# Side-chain swaps in a minibinder against a PepSY domain-containing protein

An arginine on a target helix stands out at this site, facing a cluster of polar and acidic binder side chains, with a hydrophobic patch beside it. The target is a PepSY domain-containing protein from Thermoproteaceae, possibly one domain of it, and the binder has 88 residues. Nothing here comes from an assay: all structures and binding effects are model predictions.

Target sequence: MYYYEEAPIAAMGRTPAEARVYKYVECSVVEKSATALTAMCKPNTLIKIYKQEGEGVEYVVEFTDTDTGLTEKYRVDLSTAVVIRRYLESRSR

Starting binder: DSLLDMMQEYLEGLGDEGLERIFRDFRRDLDAAESDEEEERVLRRVIGRASRYKREEGSSLSPKEREFLNMLIFNAQMDLDEVRERMQ

The two are predicted to dock like this:
Amino acid sequence: MYYYEEAPIAAMGRTPAEARVYKYVECSVVEKSATALTAMCKPNTLIKIYKQEGEGVEYVVEFTDTDTGLTEKYRVDLSTAVVIRRYLESRSR
Amino acid sequence: DSLLDMMQEYLEGLGDEGLERIFRDFRRDLDAAESDEEEERVLRRVIGRASRYKREEGSSLSPKEREFLNMLIFNAQMDLDEVRERMQ
């Protein structure tokens, strides 16, 4: 078995988006496709992952507080997007 | 699998024929797997192929190609651990 890099979970837990996503343990994925995923997480949080239009390959993770409408966005690379997506899907079954 | 579709879309933007072949073979073999034992074998194979490609291409890989390879290996290893747990 080859691990040429640090354990992905440890490395991924260092980005702000990952650290924030991991605070949510009860989620329901309400939409998913090749380009986007949307999850409703308790408490009162909508999390969206989608590909940013434009040059280059870049993804965005949005956290929306459903009570206030406040939205905060994180730009992430492919690896981080994959990890967050796997995490949210695992919470949703 | 929508995650594999996401990875496929990323890959299509890179124009790397070798990577395209590795991933296409992986998806085909994974779809054809009919048991945990077969799935385990497919996952081991793609990890080996991706690792060899990364080593053989070395510094000639673009940052995006290297990122895809790292993520492919990571994702396959996570699935492999899960399959092996089911097989116990």
């Amino acid at each position: 078995m080859y691990y040429y890099e640090e354990a992905p979970i440890a490395a991924m837990g260092r980005t702000p988006a990952e650290a924030r996503v991991y605070k949510y343990v009860e989620c329901s994925v309400v939409e998913k496709s090749a380009t986007a995923l949307t999850a409703m997480c308790k408490p009162n949080t909508l999390i969206k992952i989608y590909k940013q239009e434009g040059e280059g390959v870049e993804y965005v993770v949005e956290f929306t507080d459903t009570d206030t409408g406040l939205t905060e966005k994180y730009r992430v690379d492919l690896s981080t997007a994959v990890v967050i997506r796997r995490y949210l899907e695992s919470r949703s079954r | 699998d929508s995650l594999l579709d996401m990875m496929q879309e990323y890959l299509e933007g890179l124009g790397d024929e070798g990577l395209e072949r590795i991933f296409r073979d992986f998806r085909r073999d994974l779809d054809a797997a009919e048991s945990d034992e077969e799935e385990e074998r497919v996952l081991r194979r793609v990890i080996g192929r991706a690792s060899r490609y990364k080593r053989e291409e070395g510094s000639s890989l673009s940052p995006k190609e290297r990122e895809f390879l790292n993520m492919l290996i990571f994702n396959a290893q996570m699935d492999l651990d899960e399959v092996r747990e089911r097989m116990q």

The binder initially meets the target with helices 1 and 4. Each mutant carries one swap in the parent sequence, the best design so far, and is compared with it.

## 1. Arg21Glu

With Arg21Glu, the binder's predicted hold on the target is essentially unchanged. Neither side chain makes lasting contact from this helix 2 position, which probably explains why charge reversal is tolerated. Binder Leu3 and Asn75 lose packing against target Arg85 and Arg86, respectively. The parent sequence stays.

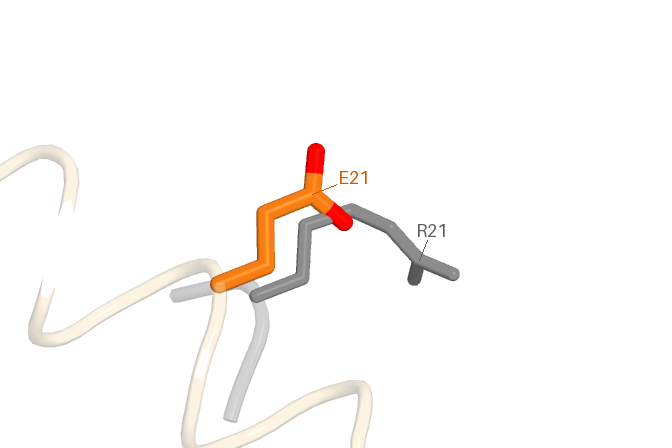
Arg21Glu, with no target residue near enough to draw; close-ups show the old side chain in gray, the new in orange and target residues in blue. Dashes in these pictures mark polar contacts in a single prediction; only those that persist from model to model count as bonds in the text.

## 2. Tyr10Trp

The Tyr10Trp mutant underperforms the parent sequence in predicted binding and is dropped. Tyrosine on helix 1 rests against target Leu78, whereas the mutant cannot be placed reliably on the target. The larger indole may not fit here.

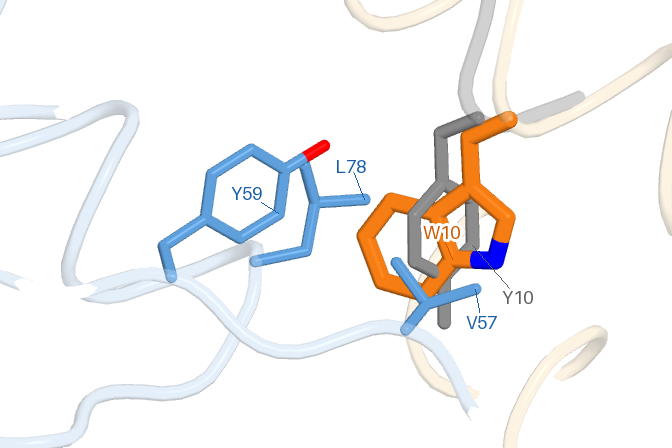
Tyr10Trp, overlaid on the earlier design's pose, with target Val57, Tyr59 and Leu78.

## 3. Asp79Glu

If Asp79Glu is introduced, binding is expected to weaken. Aspartate on helix 4 forms a salt bridge with target Arg86. Glutamate keeps the charge but yields no dependable model of the complex, suggesting that side-chain length matters too. Aspartate stays.

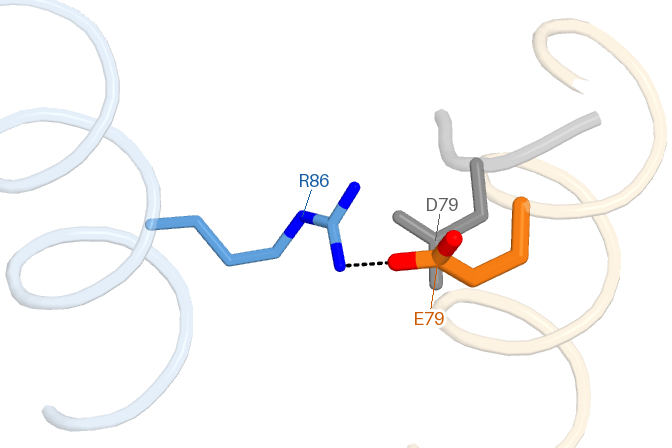
Asp79Glu with target Arg86.

## 4. Phe74Tyr

Phe74Tyr leaves the modelled grip about the same. Phenylalanine on helix 4 lies against target Pro8, Met12 and Val83; tyrosine keeps Val83 and exchanges the others for Ile9. The added hydroxyl finds no hydrogen-bond partner, and the swap is not kept.

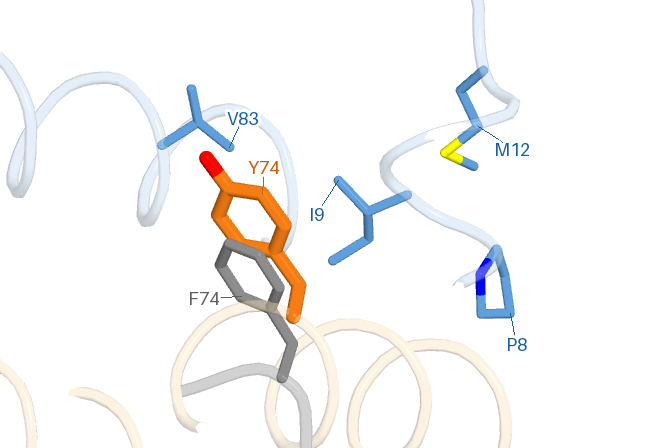
Phe74Tyr with target Pro8, Ile9, Met12 and Val83.

## 5. Asp5Glu

The binder carrying Asp5Glu falls behind the parent sequence in predicted binding and is discarded. Aspartate on helix 1 sits against Ala34 in a target loop. The mutant's position is uncertain; this close approach may suit the shorter acid.

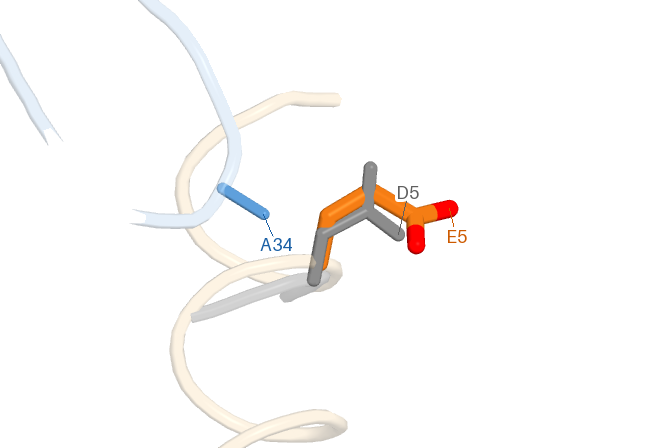
Asp5Glu with target Ala34.

## 6. Asn70Lys

Introducing Asn70Lys on helix 4 is expected to weaken binding. Asparagine has no persistent target contact, and the lysine mutant has no trustworthy bound arrangement. The contacts do not explain the loss, and asparagine stays.

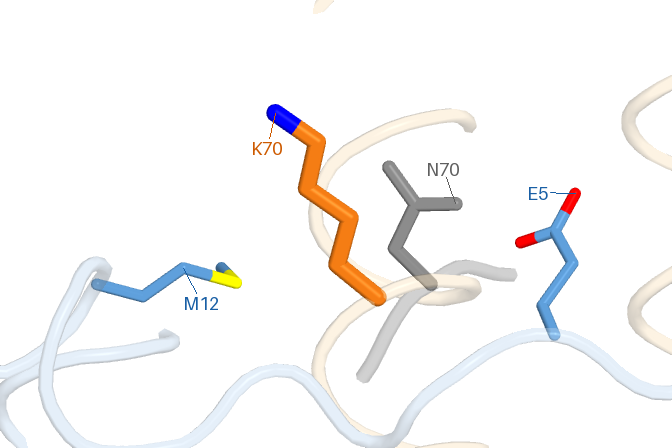
Asn70Lys with target Glu5 and Met12.

## 7. Ile73Phe

With Ile73Phe, the predicted hold loosens. Isoleucine on helix 4 does not consistently touch the target, and the mutant cannot be positioned with confidence. The ring might disturb the binder's own packing, but the contacts give no evidence. The swap is dropped.

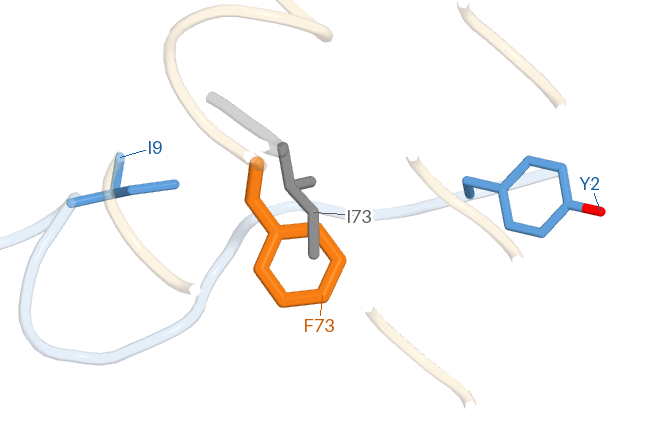
Ile73Phe with target Tyr2 and Ile9.

## 8. Met71Phe

The Met71Phe mutant is predicted to bind less well than the parent sequence, which is retained. Methionine on helix 4 nestles against target Leu78 and Val82, while the mutant yields no reliable complex. A rigid ring may follow this surface less well than a flexible chain.

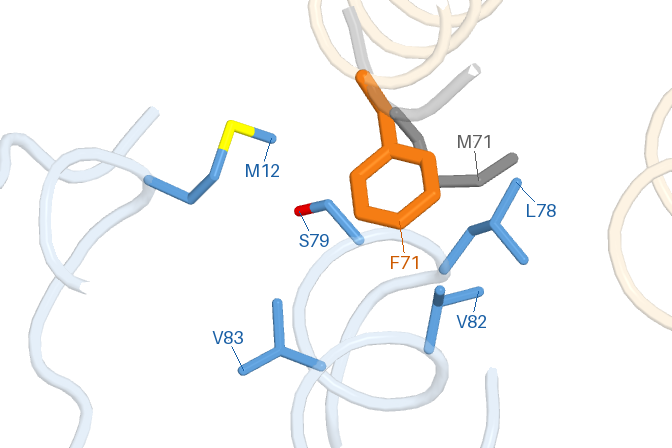
Met71Phe with target Met12, Leu78, Ser79, Val82 and Val83.

## 9. Gln77Glu

If Gln77Glu is introduced, binding is expected to stay about the same. Glutamine on helix 4 leans on target Tyr3, and glutamate gives up that contact without gaining another. The contact therefore seems dispensable. The parent sequence stays.

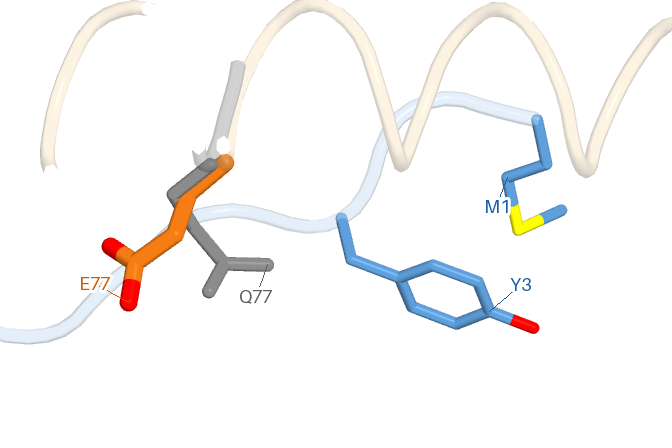
Gln77Glu with target Met1 and Tyr3.

## 10. Tyr10His

With Tyr10His, the predicted hold tightens. Histidine keeps tyrosine's contact with target Leu78 and also packs against and hydrogen-bonds to Tyr59 on a target strand. The compact polar ring seems to suit this spot better than tyrosine or tryptophan. Binder Phe68 gains contact with target Leu78, while binder Glu67 loses a hydrogen bond to the target's Ser79 backbone. This mutant becomes the parent sequence.

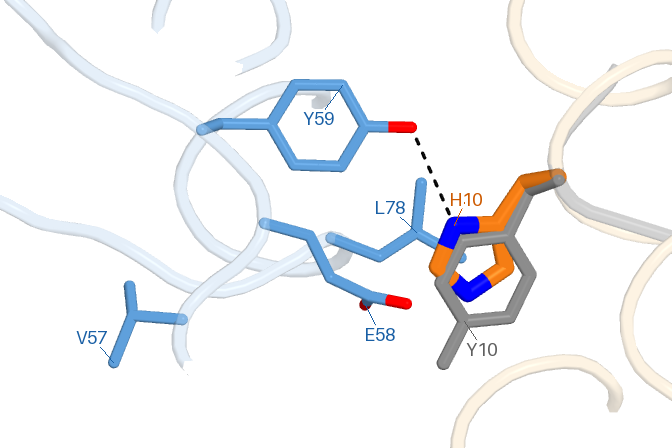
Tyr10His with target Val57, Glu58, Tyr59 and Leu78.

## 11. Met6Phe

The binder carrying Met6Phe falls far below the parent sequence in predicted binding and is discarded. Methionine on helix 1 fits among target Ala34, Tyr59, Ala81, Val82 and Arg85. Phenylalanine keeps these neighbors and adds Thr35, but its bulk may shift the binder. Binder Glu9 and Glu67 gain packing on target Thr35 and Leu78, respectively, while binder Ser2 and Asn75 lose theirs on target Ser33 and Arg86.

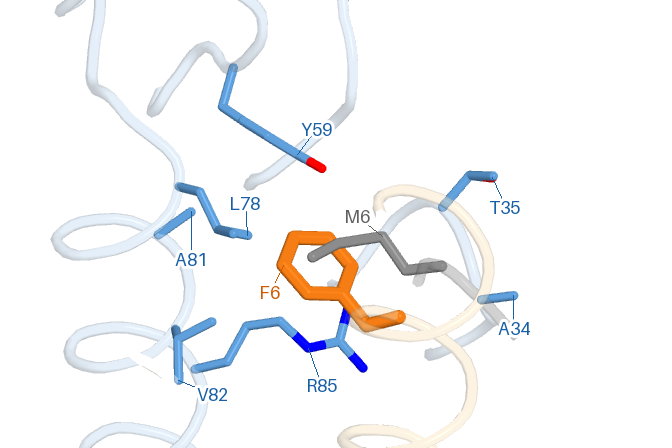
Met6Phe with target Ala34, Thr35, Tyr59, Ala81, Val82 and Arg85.

## 12. His10Phe

Introducing His10Phe is expected to weaken binding. Phenylalanine still touches target Leu78 but loses both the packing and the hydrogen bond with target Tyr59, and binder Phe68 leaves target Leu78. This supports the inference that histidine's advantage lies in engaging Tyr59. Histidine stays.

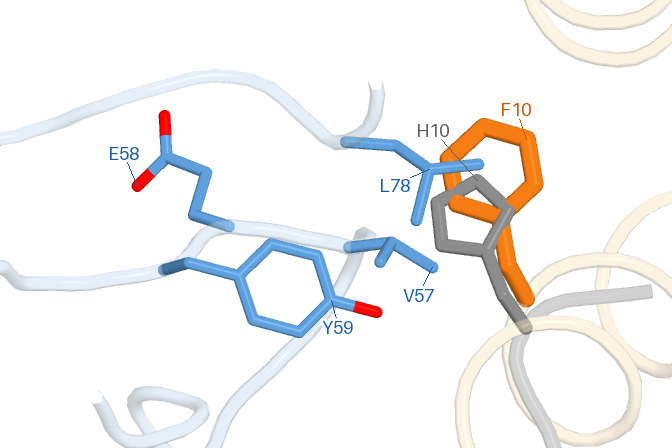
His10Phe with target Val57, Glu58, Tyr59 and Leu78.

## 13. Asn75Asp

With Asn75Asp, the predicted hold loosens sharply. Asparagine on helix 4 lies against target Arg86 and hydrogen-bonds to it. Aspartate could in principle form a salt bridge, yet the mutant has no dependable placement. Another negative charge near binder Asp79 and Glu82 may be unfavorable. Asparagine stays.

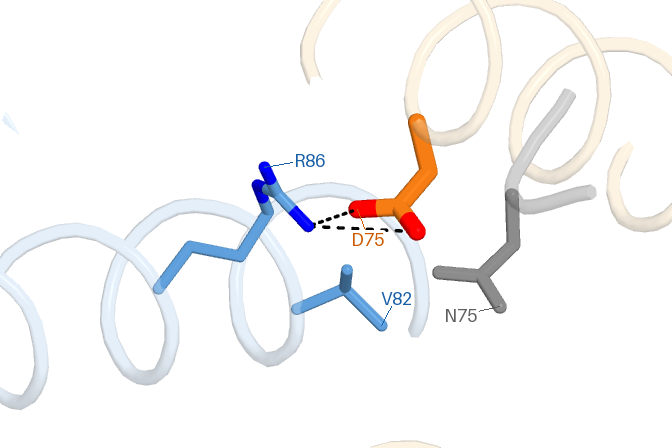
Asn75Asp with target Val82 and Arg86.

## 14. Met71His

The Met71His mutant greatly underperforms the parent sequence in predicted binding and is dropped. Methionine covers target Leu78 and Val82, whereas the mutant's bound position is unresolved. Taken with Met71Phe, this suggests that rings fit poorly here, and a polar ring may be especially costly against hydrophobic partners.

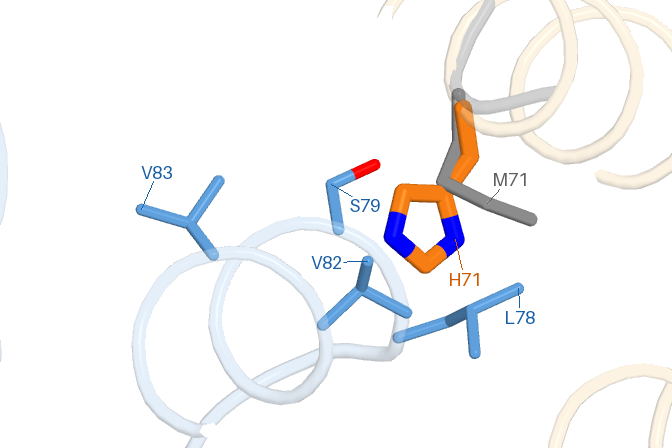
Met71His, overlaid on the earlier design's pose, with target Leu78, Ser79, Val82 and Val83.

## 15. Glu9Asn

If Glu9Asn is introduced on helix 1, binding is expected to improve. Both side chains only graze target Ala34, Thr35 and Lys51, so local contacts do not explain the gain. Binder Ser2 gains a hydrogen bond to target Glu89 and loses packing on target Ser33, while binder Leu3 and Asn75 lose packing on target Arg85 and Arg86, respectively. The swap joins His10 in the parent sequence.

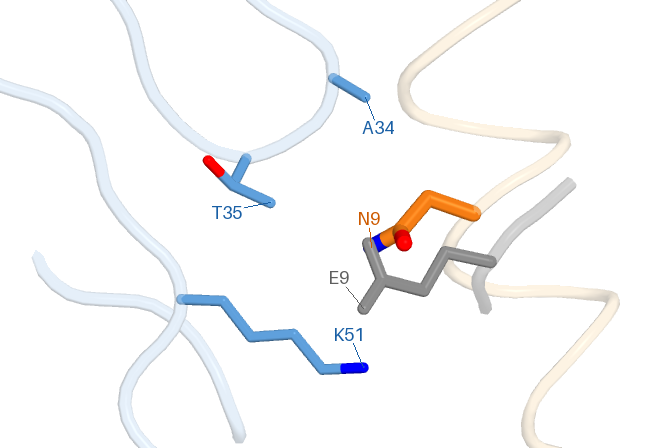
Glu9Asn with target Ala34, Thr35 and Lys51.

## 16. Phe74Leu

With Phe74Leu, the modelled grip tightens. In the current parent sequence, phenylalanine rests only on target Val83, which leucine merely brushes. Binder Glu67 also loses its hydrogen bond to the target's Leu78 backbone. No new contact accounts for the gain, though a smaller side chain than phenylalanine or tyrosine may let helix 4 settle more easily. The swap is carried forward.

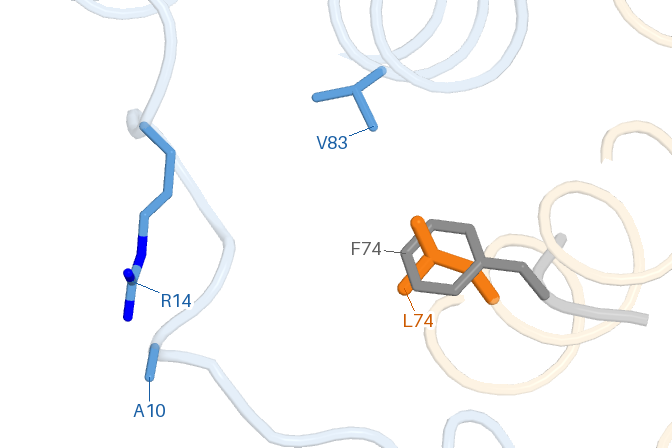
Phe74Leu with target Ala10, Arg14 and Val83.

## 17. Leu3Ile

The binder carrying Leu3Ile trails the parent sequence in predicted binding and is discarded. Leucine on helix 1 touches target Val82, Arg85 and Arg86; isoleucine, branched nearer the backbone, keeps the arginines but misses Val82. Binder Met6, Met7 and Phe68 also lose contact with target Ala34, Val82 and Leu78, respectively. This lost packing probably outweighs binder Glu67's restored hydrogen bond to the target's Leu78 backbone.

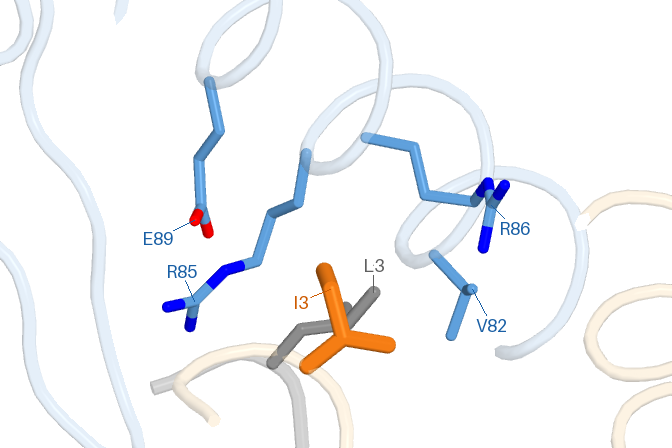
Leu3Ile with target Val82, Arg85, Arg86 and Glu89.

## The final design

The best design combines Glu9Asn, Tyr10His and Phe74Leu. It is predicted to bind far better than the starting binder, with a confidently modelled interface.

Final binder: DSLLDMMQNHLEGLGDEGLERIFRDFRRDLDAAESDEEEERVLRRVIGRASRYKREEGSSLSPKEREFLNMLILNAQMDLDEVRERMQ

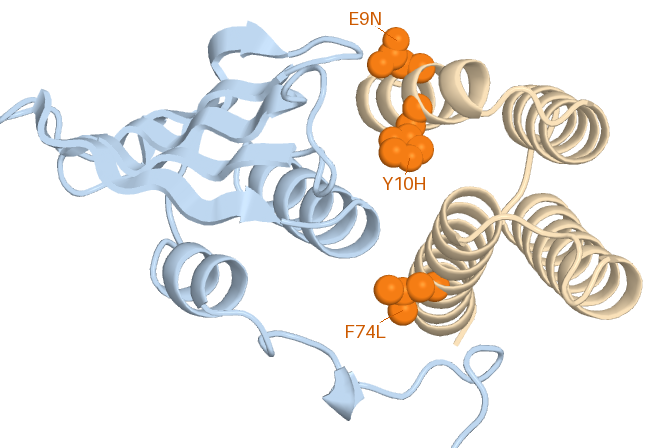
The final complex, with the target in pale blue, the binder in pale orange and side chains that differ from the start as orange spheres.

## What the predictions favor

The predictions favor aliphatic side chains over the target's hydrophobic patch around Leu78, Ala81 and Val82: leucine at binder position 3 and flexible methionines at 6 and 71. Binder Met7 and Phe68 add packing there, although neither was varied. Beside this patch, histidine at binder position 10 is preferred, apparently because it hydrogen-bonds to target Tyr59 while touching Leu78.

At target Arg86, the favored arrangement is a neutral hydrogen-bonding amide at binder position 75 and a short acid at 79, alongside a salt bridge from the untested binder Glu82. At the margins, the models prefer asparagine to glutamate at binder position 9 and leucine to phenylalanine at 74, while the swaps at 21 and 77 matter little.

The binder changes to avoid, by these predictions, are phenylalanine at 6 or 73, rings at 71, larger rings than histidine at 10, isoleucine at 3, longer acids at 5 or 79, lysine at 70 and a negative charge at 75.